User: The target is an archaeal K Homology domain-containing protein, possibly just one domain of it.

Target sequence: MRVERINIPKERIAPAIGAGGEVRERIEGETGVELDFDSETGLVMIKGKEENPVGLMTARDVIKAIGRGFSPEKAFGLFNEEIYLDAIDITRYSGKSKKAKTRLKGRVIGRDGKTRRLIEEYTDTSLSIYGKTVACIGFPEKVQVVREAVHMLLDGAPHSAVYNFLEEKKEEAEKPLELWK

Starting minibinder, 71 residues: MTQEELEEMFDKFYDLLIDFLQKFDDDFDEFTFEAKVEFRKLERAIESGEPVSEEDLDEYERVIRKLEKLR

Here is the predicted structure of the unmutated complex.
Amino acid sequence: MRVERINIPKERIAPAIGAGGEVRERIEGETGVELDFDSETGLVMIKGKEENPVGLMTARDVIKAIGRGFSPEKAFGLFNEEIYLDAIDITRYSGKSKKAKTRLKGRVIGRDGKTRRLIEEYTDTSLSIYGKTVACIGFPEKVQVVREAVHMLLDGAPHSAVYNFLEEKKEEAEKPLELWK
Amino acid sequence: MTQEELEEMFDKFYDLLIDFLQKFDDDFDEFTFEAKVEFRKLERAIESGEPVSEEDLDEYERVIRKLEKLR
Repeated sequence: MRVERINIPKERIAPAIGAGGEVRERIEGETGVELDFDSETGLVMIKGKEENPVGLMTARDVIKAIGRGFSPEKAFGLFNEEIYLDAIDITRYSGKSKKAKTRLKGRVIGRDGKTRRLIEEYTDTSLSIYGKTVACIGFPEKVQVVREAVHMLLDGAPHSAVYNFLEEKKEEAEKPLELWK
Repeated sequence: MTQEELEEMFDKFYDLLIDFLQKFDDDFDEFTFEAKVEFRKLERAIESGEPVSEEDLDEYERVIRKLEKLR
């Protein structure tokens, strides 16, 4: 029996359990692990059999995604073994300034959420801007495109440059690239 | 490489990755993402029984060695 211990924000424990425990039950059923939640500390204990290391890793990522602000429905995408979670620390760009952090989060979200939606649509990923992170769920190649786009936004690149980059990457993925060997 | 050798590599990779993830309780690092991807690729290769290319083996070993250095 192996045990993982992870922390998520206390306010995310209730979403991770679900109203009738249905989120916890879904994670336990899909991964074969046992979950114990501590709503007072935000601690989650993940208990898995030694022969089930991938189930333990998957459960960890689903719970981390919920902690990073994803709805359970979005986090469940991680049950697909080809889907991955990635996160970028906004404070590496903002430093200690709360005002700078808020402004940079605003750049990633965009007016009325437009920038986030365009990133998601171009890359077929899900994004969550929560606390001090931008988190992404999707296929590895797409997640790496998102990481680069988000880095551009956090570095202050014009939104038009980011959209052109995303469009270019989407077209490359849709065409055979026979000459790239 | 034999199936038994791949399974030994997987067990070693898993132990190193778990220790690394517990020590660095965040997923902000690009290497963390890369390590998780390669770990899942190795698991799928073992599960499928398909031959593993030399290029994939080199990547698994590279990630394992980096995890060992970061331990």

Where does the binder sit?

Reply: Its first two helices and their connecting loop cover target helices and strands, including nonpolar P53, V54 and M57, aromatic Y84, and charged residues such as R2, R60 and E81. All structures and binding effects here are computed, not measured.

User: Each round mutates the binder and compares it with the reference, the best design so far. Is D27T worth pursuing?

Reply: Not for binding, which is predicted to be about the same. Loop residue D27 forms a salt bridge with target R60, whereas threonine only grazes target D89 and R92. That bridge seems dispensable, and the starting design remains the reference.

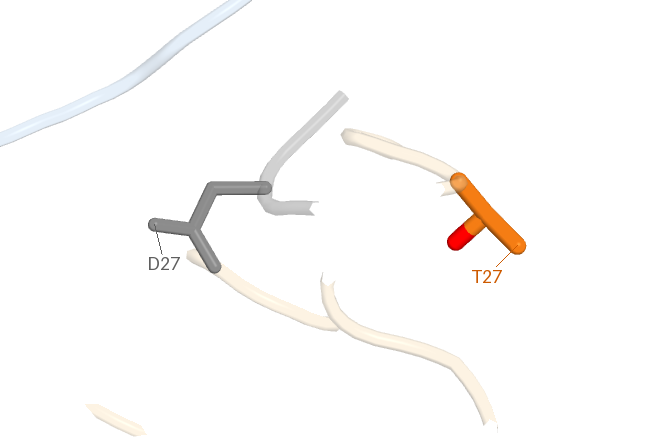
D27T, with the old binder laid onto the new pose: old side chain gray, new orange, and no target residue (blue in other close-ups) near enough to draw. Throughout, dashed lines are the polar contacts of just the one model drawn; the text follows the consensus of the predictions, so the two can differ.

User: Would you expect Q22H to help engage the target?

Reply: No, predicted engagement seems unaffected. In helix 1, Q22 hydrogen-bonds to the target's V3 backbone and rests against E4. Histidine bonds to E4 instead, apparently an even trade, and is not kept.

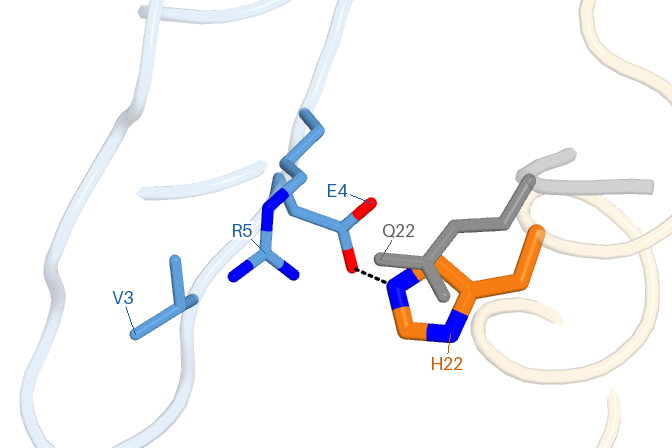
Q22H beside target V3, E4 and R5.

User: Is K36F predicted to be the better binder?

Reply: No, it is predicted to be far worse. K36, in helix 2, pairs with target D61, though it also lies near positive R60. Phenylalanine yields no reliable pose, plausibly because a bulky, uncharged ring cannot replace that pairing. Lysine stays.

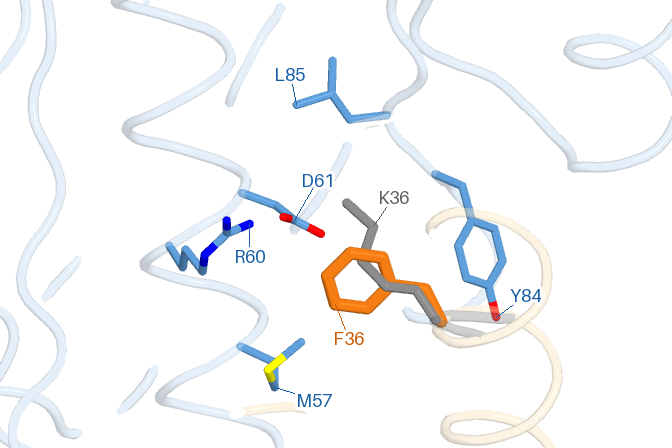
K36F laid onto the earlier pose, near target R60, D61 and Y84.

User: Does K36H gain or lose affinity?

Reply: It loses predicted affinity and is dropped. Histidine contacts target Y84 but gives up the D61 salt bridge, while binder V37 loses touch with target P140. A shorter, mostly neutral side chain probably cannot do lysine's job.

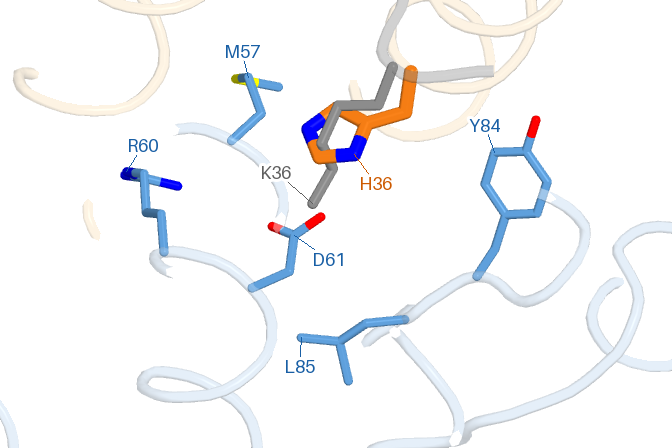
K36H near target R60, D61 and Y84.

User: What's the verdict on F33V?

Reply: Favourable: predicted binding improves greatly, and this becomes the reference. F33, in helix 2, lies against target Y84, L85, D86, P140, V143 and Q144. Valine keeps only Y84, D86 and P140, but binder D27 now reaches target D89 and R92, and K36 is no longer close to R60. The smaller side chain may let the binder settle more comfortably.

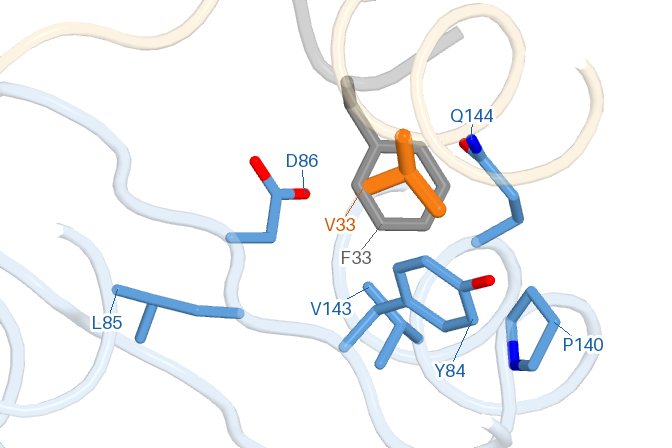
F33V among target Y84, D86, P140 and their neighbours.

User: Is D15S worth pursuing?

Reply: Not for binding; the prediction is essentially unchanged. Serine gives up this helix 1 position's salt bridge with target R2 and finds no lasting partner. The bridge appears to add little, but the reference keeps D15.

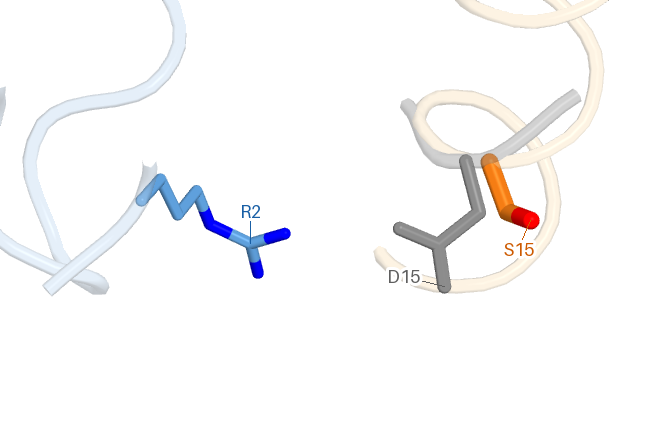
D15S beside target R2.

User: Would you expect R44N to help?

Reply: No, it is expected to hinder engagement. In helix 2, R44 forms a salt bridge with target E81. Asparagine still hydrogen-bonds there, which suggests that the positive charge matters. Arginine stays.

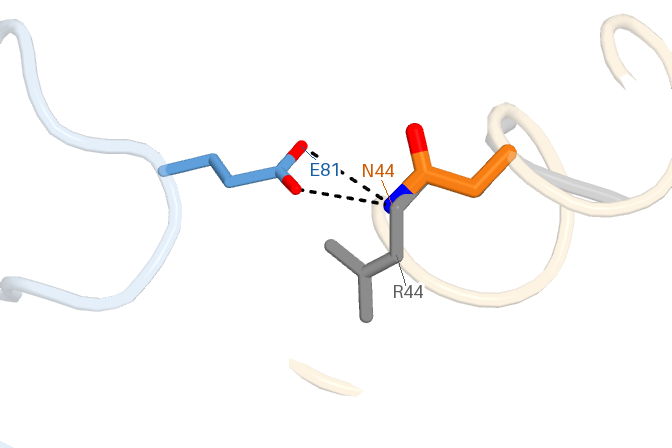
R44N beside target E81.

User: Is F10L predicted to be the better binder?

Reply: Yes, predicted better, making F10L/F33V the reference. Both side chains rest on target P53 from helix 1. With leucine, binder D11 pairs with target R2, Y14 reaches L56, and F39 reaches V54, although some polar contacts elsewhere disappear. Less bulk may allow a snugger fit over this nonpolar patch.

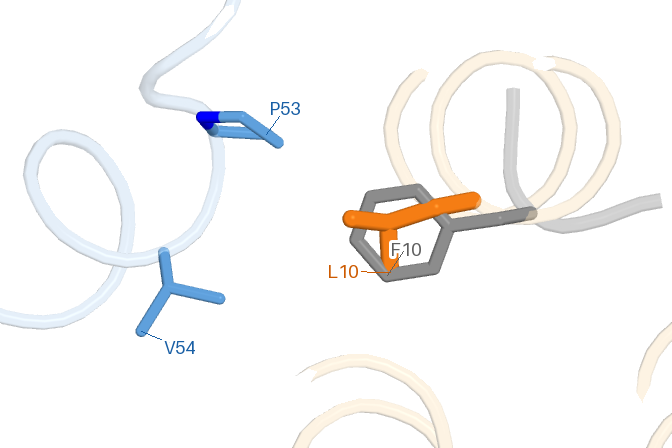
F10L beside target P53 and V54.

User: Does D27V gain or lose affinity?

Reply: Neither; predicted affinity is roughly conserved. D27 now bonds to the target's D89 backbone and pairs with R92. Valine merely leans on D89, and the neighbouring loop residues lose contacts with target K64 while gaining one with K132. The loop seems adaptable here, and valine is not adopted.

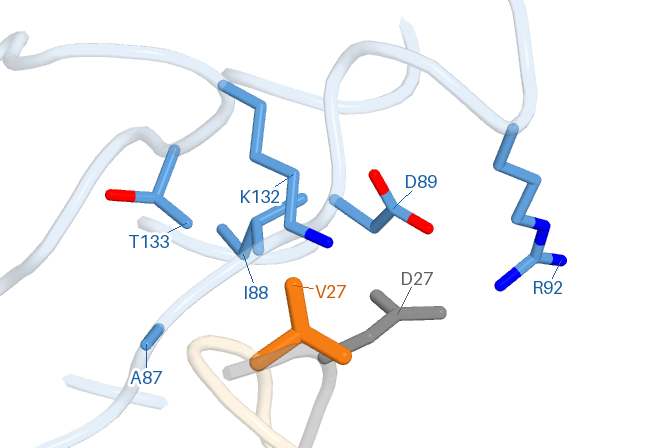
D27V near target D89, R92 and K132.

User: What's the verdict on K36W?

Reply: Unfavourable, with much weaker predicted binding, so it is discarded. Lysine bridges to target D61 and lies along Y84, while tryptophan leaves the pose uncertain. As with the other rings tried here, lost charge and an awkward shape are likely causes.

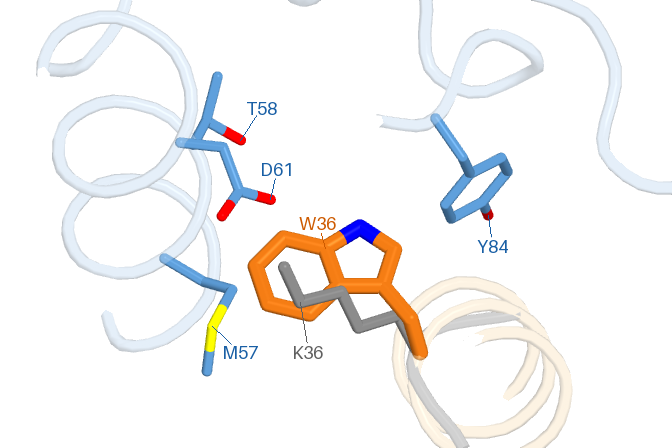
K36W laid onto the earlier pose, near target M57, D61 and Y84.

User: Is F28D worth pursuing?

Reply: No, it is predicted to bind far worse. Loop residue F28 sits against target K64, L85, D86 and A87, with backbone hydrogen bonds to A87 and R147. Aspartate gives no dependable pose, perhaps because the loop needs the large nonpolar ring. F28 stays.

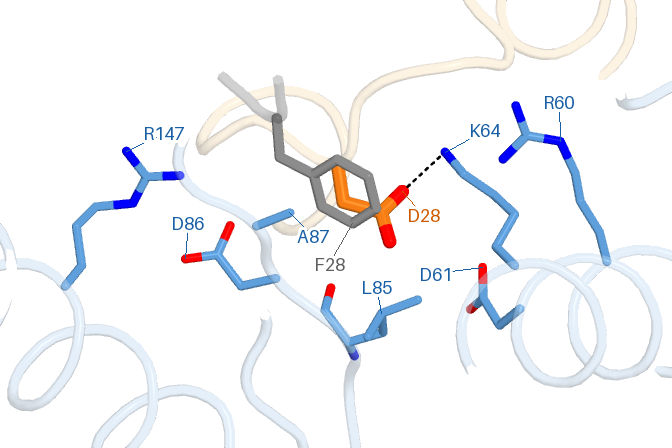
F28D near target K64, D86, A87 and R147.

User: Would you expect F39L to help?

Reply: No, it should hinder engagement severely, according to the prediction. F39 covers target P53, V54 and M57 from helix 2, and with leucine the binder cannot be placed with confidence. Leucine may be too small to fill that space, so it is rejected.

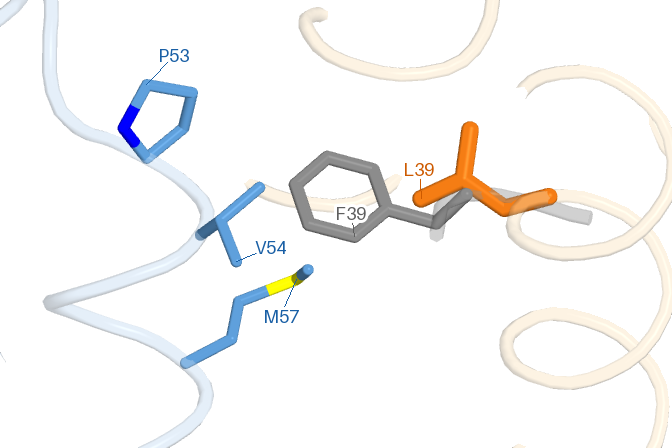
F39L facing target P53, V54 and M57.

User: Is R44E predicted to be the better binder?

Reply: No, predicted far worse, and no trustworthy pose emerges. Arginine's partner is target E81, which glutamate would probably repel. Together with R44N, this argues for keeping the positive charge.

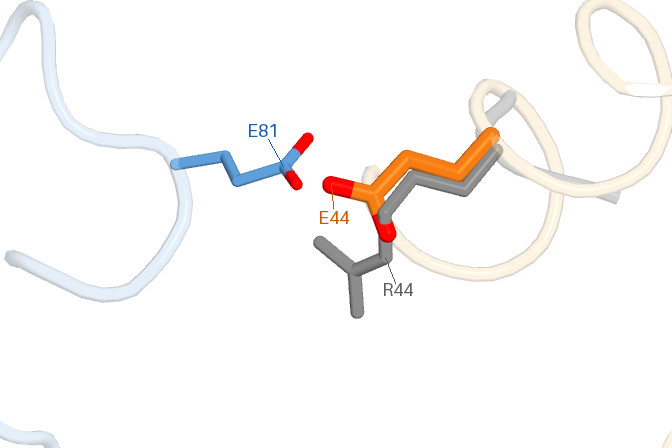
R44E laid onto the earlier pose, beside target E81.

User: Does Y14E gain or lose affinity?

Reply: It loses a great deal of predicted affinity. Y14, in helix 1, nestles among target R2, E4, P53, L56 and M57 and hydrogen-bonds to E4. The glutamate variant has no convincing pose, presumably because it puts a charge where the ring covered nonpolar surface. Tyrosine stays.

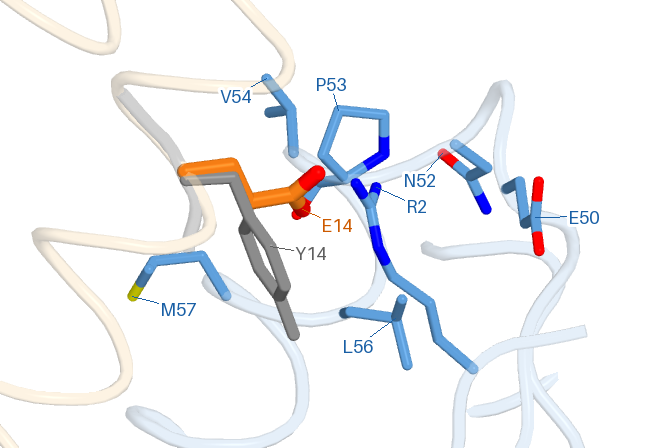
Y14E laid onto the earlier pose, near target R2, P53, L56 and M57.

User: What's the verdict on V37A?

Reply: Strongly unfavourable for predicted binding, so valine is retained. V37, in helix 2, touches target Y84 and P140, and alanine leaves the binder's placement unresolved. Removing valine's branches probably opens a gap.

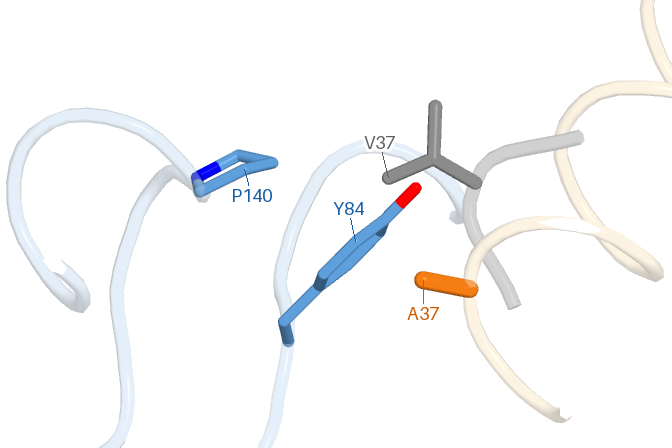
V37A facing target Y84 and P140.

User: Is D11I worth pursuing?

Reply: Yes, it is predicted to bind better and joins the reference. This helix 1 position loses its salt bridge with target R2, and isoleucine only brushes R2 and E50. Binder D25 also loses a backbone hydrogen bond to target K64. These contacts do not explain the gain.

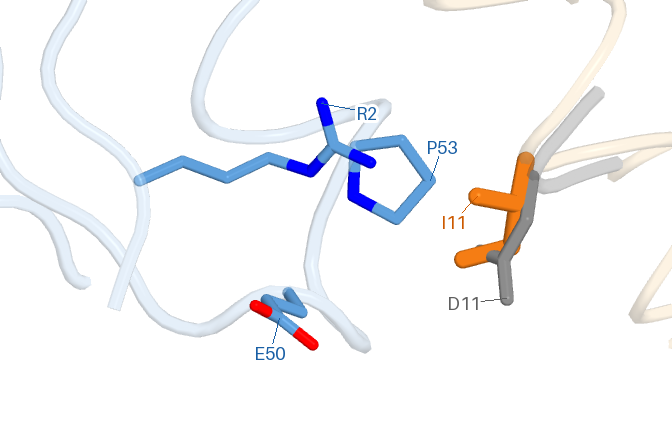
D11I near target R2, E50 and P53.

User: Would you expect L17F to help?

Reply: No, it is expected to hinder engagement badly and is not kept. Both leucine and phenylalanine meet target M57 from helix 1. The ring might crowd the interface, but the contacts reveal no cause.

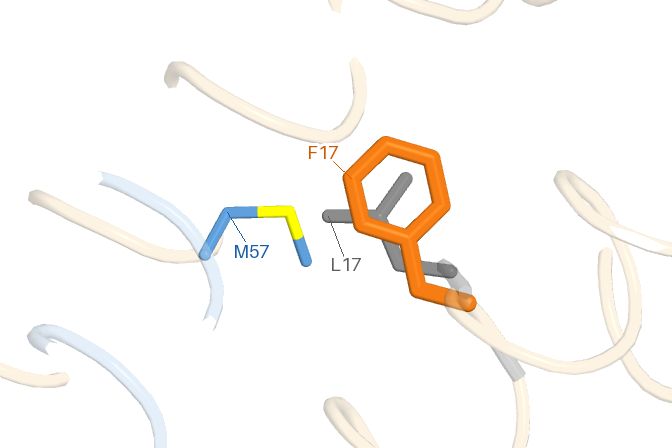
L17F beside target M57.

User: Is F28S predicted to be the better binder?

Reply: No, predicted far worse, so it is dropped. In this reference, F28's only steady target contact is a backbone hydrogen bond to R92. Serine keeps it, touches I88 and bonds to the A87 and D89 backbones, but binder D27 loses contacts with D89 and R92. As with F28D, the missing ring may matter for the loop's shape.

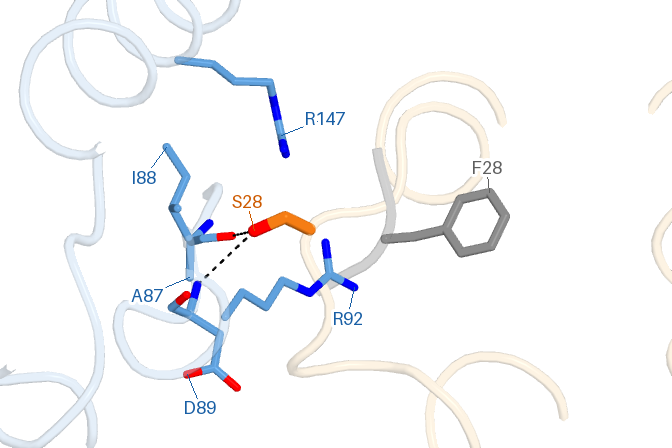
F28S near target A87, I88, D89 and R92.

User: Which design is best overall, and what does this target want?

Reply: F10L/D11I/F33V, which has a confidently modelled interface and is predicted to bind far better than the start.

Final sequence: MTQEELEEMLIKFYDLLIDFLQKFDDDFDEFTVEAKVEFRKLERAIESGEPVSEEDLDEYERVIRKLEKLR

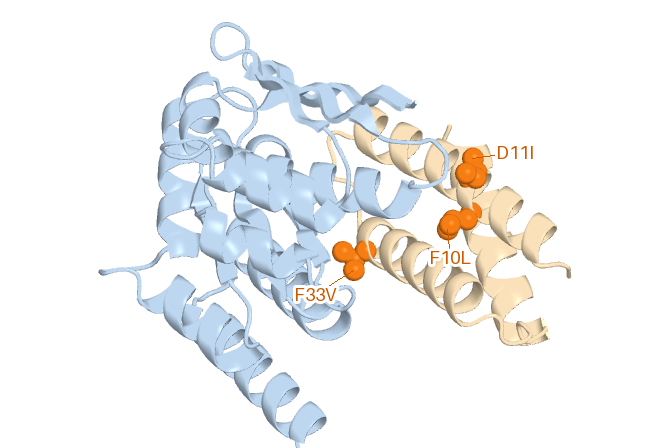
The final complex, target pale blue and binder pale orange, with side chains that differ from the start as orange spheres.

The predictions favor nonpolar side chains of the appropriate size. Around target P53, V54 and M57, they favor aromatic residues at binder positions 14 and 39, but leucine over phenylalanine at 10 and 17. Against target Y84 and P140, they favor valine at both 33 and 37: phenylalanine seems too large at the former and alanine too small at the latter.

They also favor positive charges at binder 36 and 44, facing target D61 and E81, along with phenylalanine at 28 and, for unclear reasons, isoleucine at 11. Positions 15, 22 and 27 tolerate the substitutions tried. The changes they weigh against are rings at 36, small polar residues at 28, an acid at 14, and neutralizing or reversing the charge at 44.